# Minibinder variants against 2-C-methyl-D-erythritol 4-phosphate cytidylyltransferase

The target is bacterial 2-C-methyl-D-erythritol 4-phosphate cytidylyltransferase.

Target sequence: MKQDLNKNVSAIIVAGGSSTRMGFDKIFAKLGDKSVIEHSICAFLNCDFINDIILVINENTATQLDELIVSMKTDIEIKIVLGGETRKNSVNNGLKKLDQSCDFVAIHDGARPWINPRQIQRVLQEAKKIGAAASGRPLTDTIKKCDNNNIVSESISRENVWAMETPQIFDREIITQAYDEILKKNIEVTDEVSAVTYFGKPVKIVQNEWINPKVTFPEDLNLIAPS

Starting binder sequence: NEEAKRELYLIFLAIAVIIMGRGEEDLAEELQEAYLEAAKGDEEAKEKFLEIAKEALEEYGIDYEKVKKMVEKILEEIKQ

A model of the two together, with the target as the first chain:
Amino acid sequence: MKQDLNKNVSAIIVAGGSSTRMGFDKIFAKLGDKSVIEHSICAFLNCDFINDIILVINENTATQLDELIVSMKTDIEIKIVLGGETRKNSVNNGLKKLDQSCDFVAIHDGARPWINPRQIQRVLQEAKKIGAAASGRPLTDTIKKCDNNNIVSESISRENVWAMETPQIFDREIITQAYDEILKKNIEVTDEVSAVTYFGKPVKIVQNEWINPKVTFPEDLNLIAPS
Amino acid sequence: NEEAKRELYLIFLAIAVIIMGRGEEDLAEELQEAYLEAAKGDEEAKEKFLEIAKEALEEYGIDYEKVKKMVEKILEEIKQ
Repeated sequence: MKQDLNKNVSAIIVAGGSSTRMGFDKIFAKLGDKSVIEHSICAFLNCDFINDIILVINENTATQLDELIVSMKTDIEIKIVLGGETRKNSVNNGLKKLDQSCDFVAIHDGARPWINPRQIQRVLQEAKKIGAAASGRPLTDTIKKCDNNNIVSESISRENVWAMETPQIFDREIITQAYDEILKKNIEVTDEVSAVTYFGKPVKIVQNEWINPKVTFPEDLNLIAPS
Repeated sequence: NEEAKRELYLIFLAIAVIIMGRGEEDLAEELQEAYLEAAKGDEEAKEKFLEIAKEALEEYGIDYEKVKKMVEKILEEIKQ
């Protein structure tokens, strides 16, 4: 076990919503000797401040994830929670299972296996200062706003515009209250930062210096097998 | 060339995740810095990236050409 002092973060890893057309969930695709989801979990296990992990998943993947968890041989509790129809509902289901001893909640996309543990730590450090922080990158591509016919209607300045990533890390009370409000008012959000800003609390973006993409090539991601 | 850039990116991602999964985060950062310079199109930077990539793979007994062939297969399937 790493340093076990100040383990005060519960991690929610959202792994639902993968296509069934491929005959399996992309989170089980291999990248080397580990699956996508396994890499995502391991990134958090390599952080000494993580108390427990809550996997929010589809029912179709529950058995496979149980087997995976056993094989990982970790002292960190990993709970499986069924997701809902939307990300909002899936995250809410994870929030209901938070460890009462944890002051912070990290929320991460299970399909982002390249997240560097150092970035997780940096986001937590900023969340401790102001209550909410999220990983992000400055936009590098030119972006345009279009009408319903894909005709350019507006050029958008990239100055101070960020592409959002995960993890997104919050004081437990802030994210819980924000989610209570958006659920009661049926507010649509695209990520957890949006819920918190709607609730009226500031969120710090922490620039990610490491490449942290989502997996987009599920059935052919078994790129490298040790031989 | 866009195809060559995509190939380089996939090679980087495959190696980086293996390295980070083994706890070699400093080597992964070195690889990423080399990749970012190589992605700008500088031929000397590409050679440096390949040197670092091959050294990283050697630790796991993986031949760089096997990685490249697998990436080429993935790129061919994506074009579908």

All structures and outcomes here are computed, not measured in an experiment.

## Design 1: K66R

Predicted binding to the target under K66R is preserved. Neither lysine nor arginine keeps a steady target contact from this position in binder helix 4, which may be why exchanging one positive side chain for another matters little. The starting binder remains the best design so far.

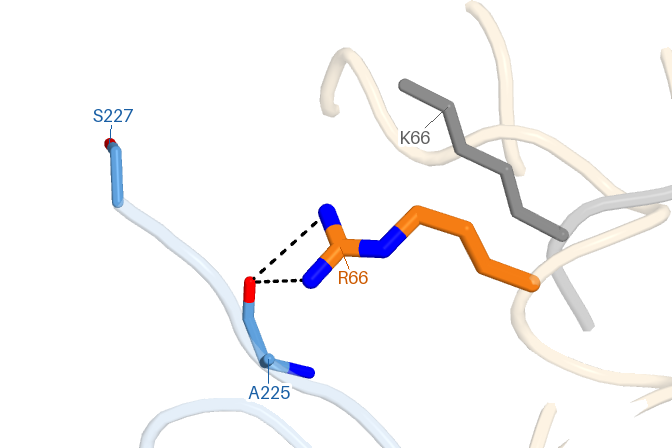
K66R near target Ala225 and Ser227, with the old side chain in gray, the new one in orange and target residues in blue. Only one of the repeated predictions is pictured each time, with dashes for its possible hydrogen bonds; a bond that most other predictions lack is treated as absent in the text.

## Design 2: V17Q+I78V

For the V17Q+I78V variant, the predicted affinity declines. Binder Val17, in helix 1, rests against target Leu31, His39 and Trp114, while binder Ile78, in helix 4, meets target Phe217. The variant cannot be placed reliably on the target. A polar amide may suit the largely nonpolar site around position 17 poorly, but the two effects cannot be separated. Neither replacement is kept.

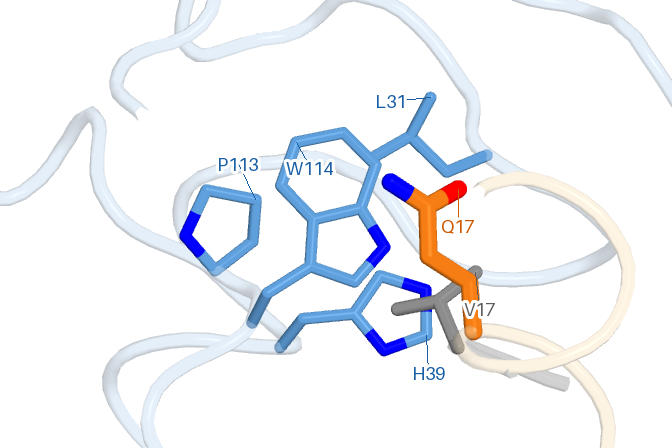
V17Q, overlaid on the earlier pose, with target Leu31, His39, Pro113 and Trp114.

## Design 3: G61F

Computationally, the binder carrying G61F binds less favorably than the best design so far. Gly61 lies in a binder loop without a lasting target contact, and the variant's pose is uncertain, so contacts do not explain the loss. The loop may need a backbone shape that glycine adopts more easily. Gly61 stays.

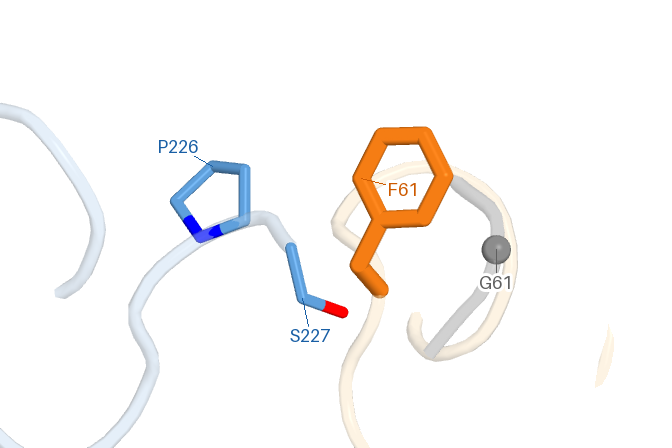
G61F, overlaid on the earlier pose, near target Pro226 and Ser227.

## Design 4: R22I+I62L

Relative to the best design so far, R22I+I62L is predicted to make a poorer binder. Arg22, in binder helix 1, forms a salt bridge with target Asp33, and Ile62, in the binder loop, grazes target Ile224. Isoleucine cannot form that bridge, but with paired replacements and no dependable pose, the cause remains open. Both are dropped.

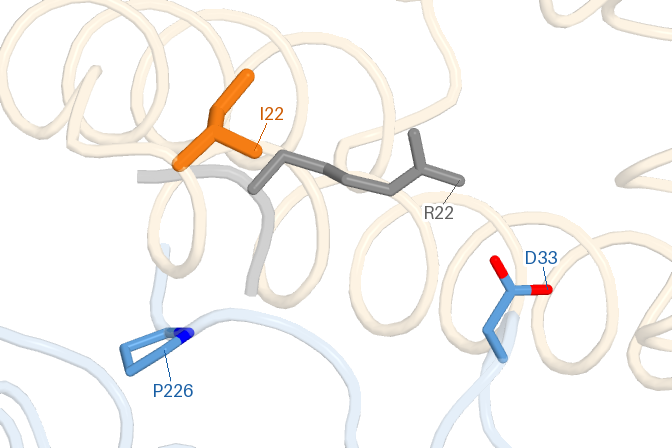
R22I with target Asp33 and Pro226.

## Design 5: K66I

Given K66I, the binder is expected to bind the target about as well as before. Isoleucine, like lysine, finds no regular partner from this helix 4 position. Elsewhere, binder Glu29 loses its hydrogen bond to target Trp210 at no evident cost. Lys66 stays.

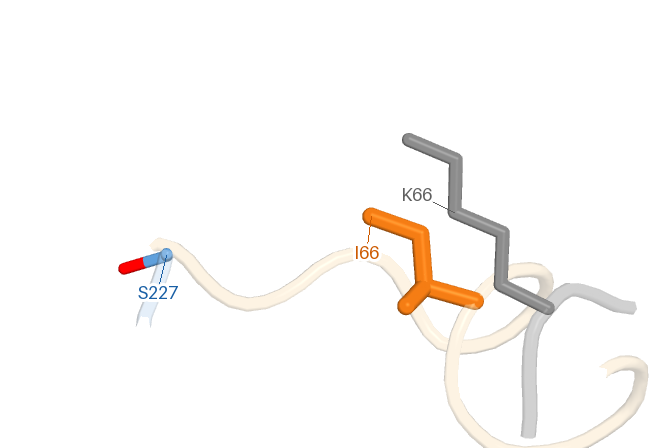
K66I near target Ser227.

## Design 6: L13M+V17F

The predicted effect of L13M+V17F is weaker binding. In binder helix 1, Leu13 makes a backbone hydrogen bond to target Trp114 and lies against that residue and target Pro213. Binder Val17 shares the same tryptophan. No reliable pose emerges for the variant, perhaps because longer or bulkier side chains crowd this patch. Either replacement could be responsible, and neither is kept.

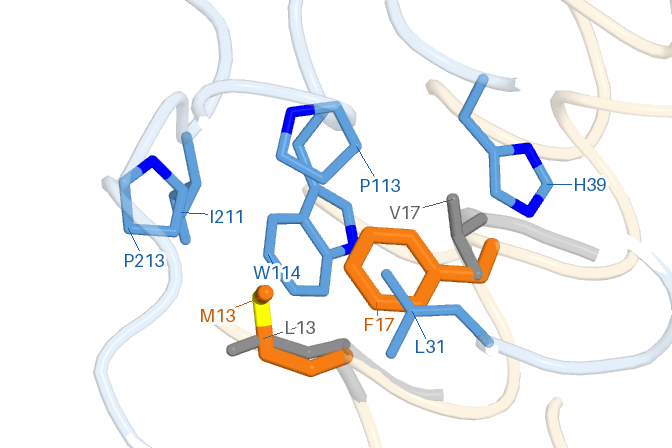
L13M+V17F, overlaid on the earlier pose, with target Leu31, His39, Trp114 and Pro213.

## Design 7: I62P

Predicted binding under I62P is greatly improved. Ile62 in the binder loop only brushes target Ile224, and proline has no steady contact, but the binder shifts on the target. Binder Arg6 gains a salt bridge with target Asp220, binder Leu10 settles against that same aspartate, and binder Leu13 reaches target Ile211. In exchange, binder Arg22 loses its bridge to target Asp33, and binder Gln32 and Tyr35 stop packing against target Ile211.

The gain therefore seems indirect: a more compact loop residue may let helix 1 seat better. This becomes the best design so far.

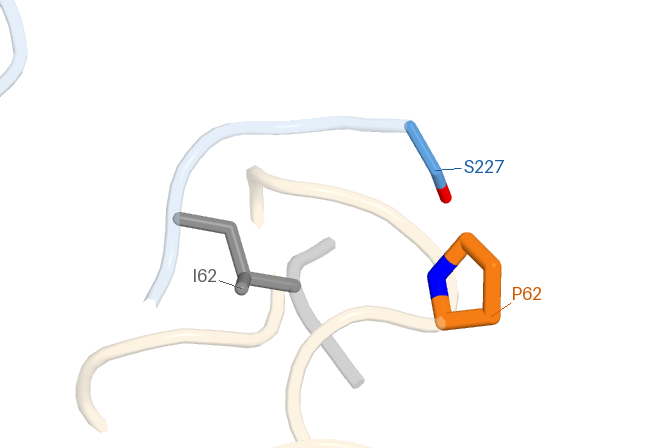
I62P near target Ser227, with the old binder overlaid on the new pose.

## Design 8: L13F

For the L13F variant, the computed affinity falls sharply. Binder Leu13 now nestles among target Trp114, Ile211, Pro213 and Leu221 while keeping its backbone hydrogen bond. With phenylalanine there is no trustworthy pose, which suggests that the ring does not fit this hydrophobic pocket. Leu13 stays.

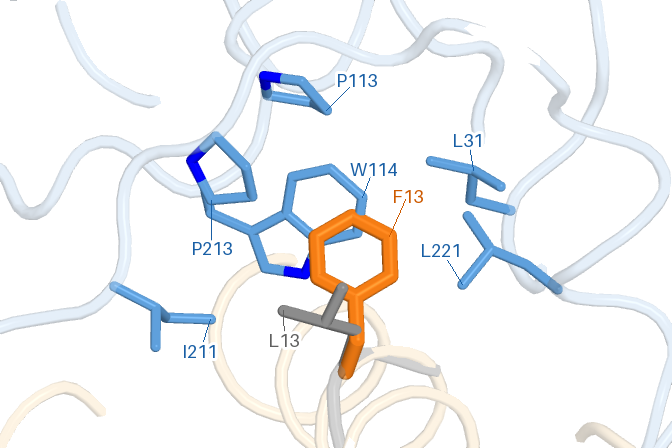
L13F, overlaid on the earlier pose, with target Trp114, Ile211, Pro213 and Leu221.

## Design 9: L13I

Computationally, the binder carrying L13I binds far less favorably than the best design so far. Its placement is again uncertain. Isoleucine matches leucine in size but branches closer to the backbone, so the pocket beside target Trp114 appears to select for shape as well as hydrophobicity. The replacement is dropped.

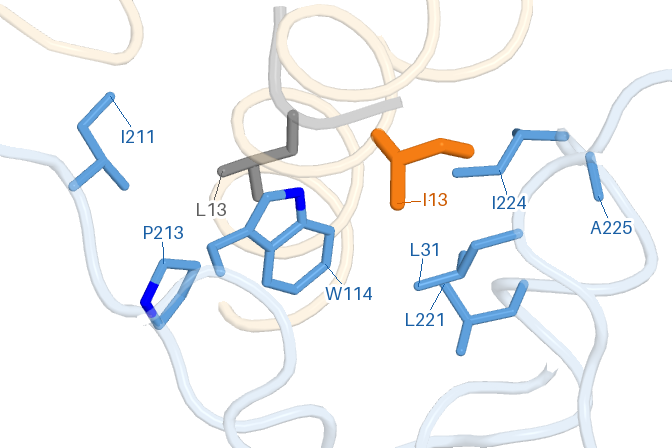
L13I with target Leu31, Trp114, Ile211, Pro213 and Leu221.

## Design 10: L10F

Relative to the best design so far, L10F is predicted to make a much poorer binder. Leu10, in binder helix 1, touches target Asp220 and Leu223, whereas phenylalanine touches Asp220 and Leu221. Binder Ala16, Met20 and Ala28 gain contact with target Trp210, and Met20 leaves target Trp114. This rearrangement may cost more than the added contacts return. Leu10 stays.

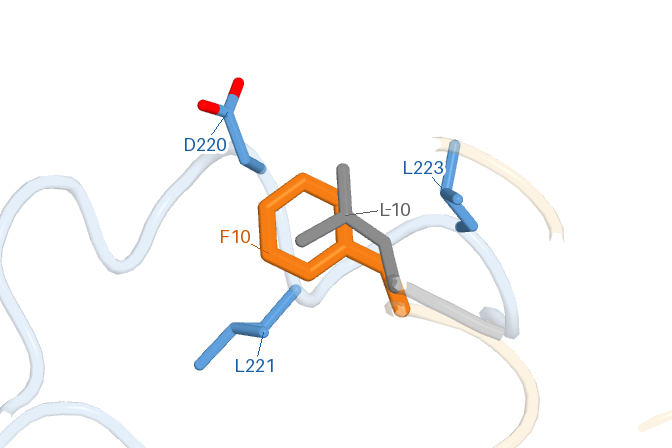
L10F with target Asp220, Leu221 and Leu223.

## Design 11: V17F

Given V17F alone, the binder is expected to bind the target far worse. Binder Val17 fits among target Leu31, His39, Pro113 and Trp114, and phenylalanine leaves the complex without a convincing pose. The site probably has room only for a small side chain, which would also agree with designs 2 and 6. Val17 stays.

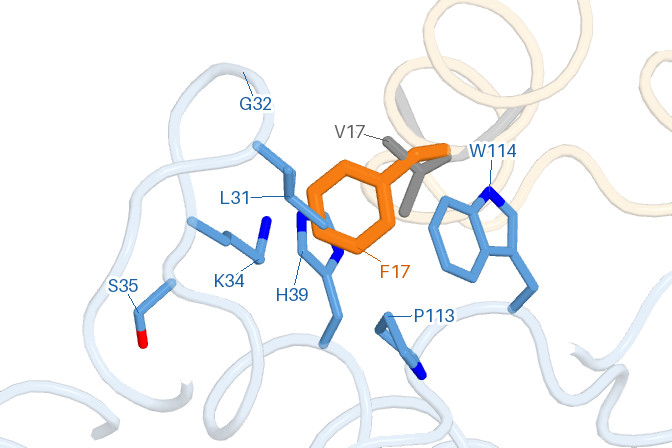
V17F, overlaid on the earlier pose, with target Leu31, His39, Pro113 and Trp114.

## Design 12: M20L

The predicted effect of M20L is much weaker binding. Met20, in binder helix 1, lies against target Trp114 and Asn116, and leucine holds neither. The pose shifts, separating binder Ala14 and Val67 from target Ile224 and binder Met70 from target Leu223. Shorter, branched leucine may lack the reach this position needs, and it is not kept.

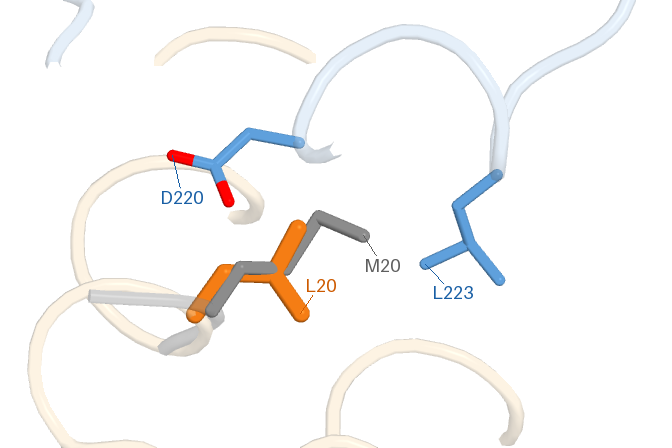
M20L with target Asp220 and Leu223, the old binder overlaid on the new pose.

## Design 13: E25Y

Predicted binding under E25Y is improved. Glu25, in binder helix 2, sits against target Pro117 and Arg118, while tyrosine keeps the proline contact and reaches target Asn46. Its broad ring plausibly covers this helical surface better. Binder Ile18 loses contact with target Gly32, and binder Met20 with target Asn116. E25Y joins I62P in the best design so far.

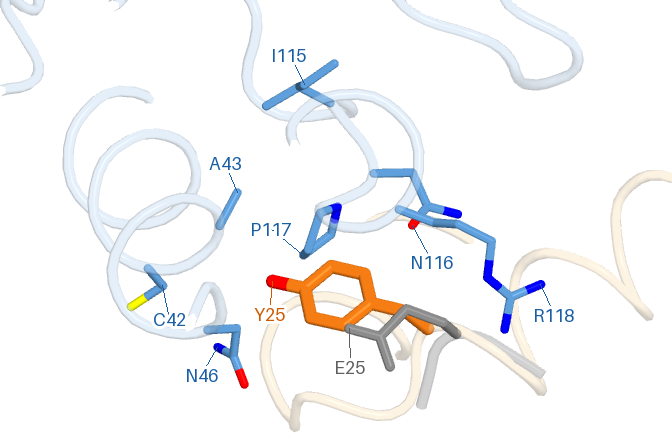
E25Y with target Cys42, Ala43, Asn46, Pro117 and Arg118.

## Design 14: L10Y

For the L10Y variant, the modelled affinity holds steady. Tyrosine keeps binder Leu10's contact with target Leu223 and trades packing against target Asp220 for a hydrogen bond, while binder Leu13 loses target Leu221. A ring is thus tolerable here. The hydroxyl may explain the contrast with phenylalanine, although the two designs also differ at binder position 25. Leu10 stays.

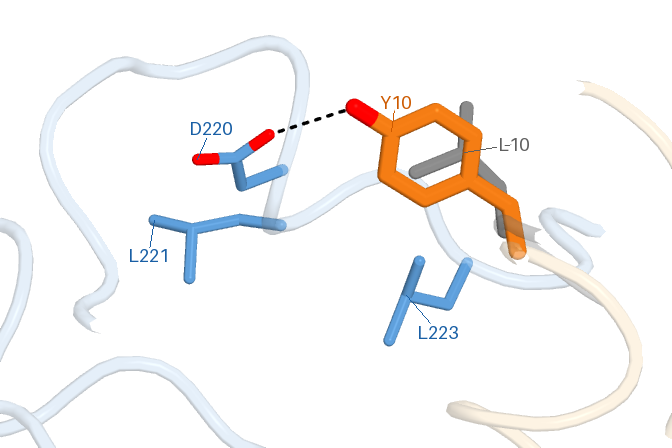
L10Y with target Asp220, Leu221 and Leu223.

## Design 15: Y60R

Computationally, the binder carrying Y60R binds comparably to the best design so far. Tyr60, in binder helix 3, leans on target Asp33. Arginine makes no lasting contact despite its complementary charge, so this tyrosine contact seems to contribute little. The replacement is not carried forward.

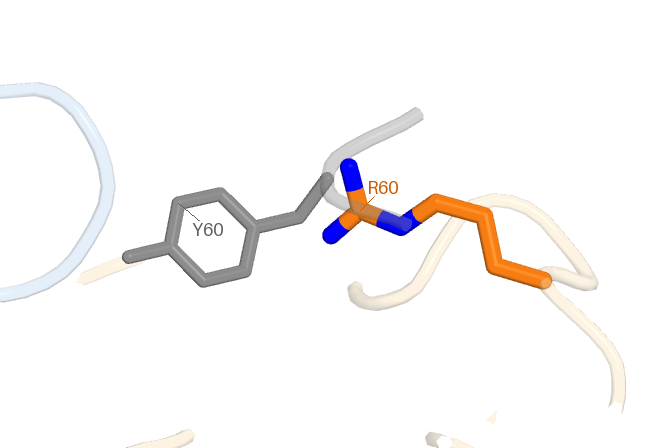
Y60R, with the old binder overlaid on the new pose and no target residue near enough to draw.

## Design 16: A16V

Relative to the best design so far, A16V is predicted to make an equivalent binder. Alanine and valine both only skim target Trp114 from binder helix 1, so the extra methyl groups apparently add no useful packing. Binder Ile11 loses contact with target Ile224. Ala16 stays.

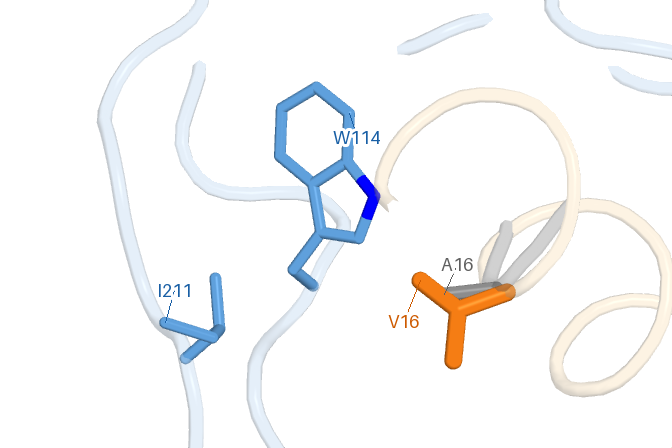
A16V with target Trp114 and Ile211.

## Design 17: M20Q+P62A

Given M20Q+P62A, the binder is expected to bind the target better. Binder Gln20 packs against target Trp114 as methionine does and adds a hydrogen bond to its backbone, consistent with a side chain of similar reach and a polar tip. In the binder loop, Pro62 rests on target Pro226, whereas alanine lightly touches target Ile224, Ala225 and Pro226. Binder Leu10 loses target Leu223, and binder Ile11 loses target Ile224.

Neither replacement is tested alone, so the gain belongs to the pair, though it suggests that position 62 does not require proline's rigidity. Both are kept.

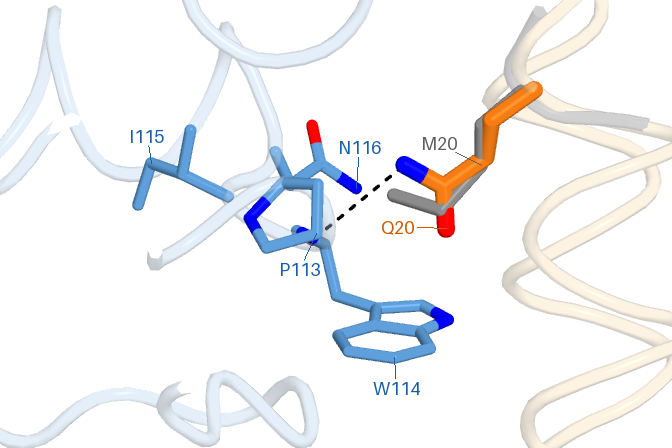
M20Q with target Pro113, Trp114, Ile115 and Asn116.

## M20Q+E25Y+I62A

The best design overall differs from the start by M20Q+E25Y+I62A. It is predicted to bind far better than the starting binder, and its interface is modelled with confidence.

Final binder sequence: NEEAKRELYLIFLAIAVIIQGRGEYDLAEELQEAYLEAAKGDEEAKEKFLEIAKEALEEYGADYEKVKKMVEKILEEIKQ

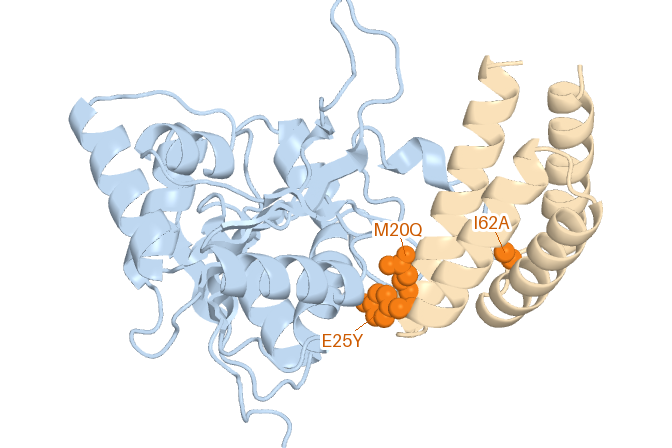
The final complex, with the target in pale blue, the binder in pale orange and the side chains changed by M20Q+E25Y+I62A as orange spheres.

## What the target wants from a binder

The predictions favor a binder whose helix 1 fits closely around target Trp114. That means leucine at binder position 13, a small hydrophobic valine at 17, and a side chain at 20 that reaches the tryptophan, either methionine or hydrogen-bonding glutamine. They also favor tyrosine at 25, against target Asn46 and Pro117, and a loop with glycine at 61 and a compact residue at 62.

Positions that are never varied complete the modelled interface. Binder Arg6 and Glu29 form salt bridges with target Asp220 and Arg118, respectively. Binder Tyr9, Phe12, Gln32 and Tyr35 gather around target Ile211, and binder Ala14, Ile18, Leu57 and Val67 around target Ile224.

On the binder, the predictions argue against phenylalanine at 10, 13, 17 or 61, and against the seemingly conservative L13I and M20L. Tyrosine at 10 and the replacements tried at 16, 60 and 66 are tolerated but bring no predicted gain.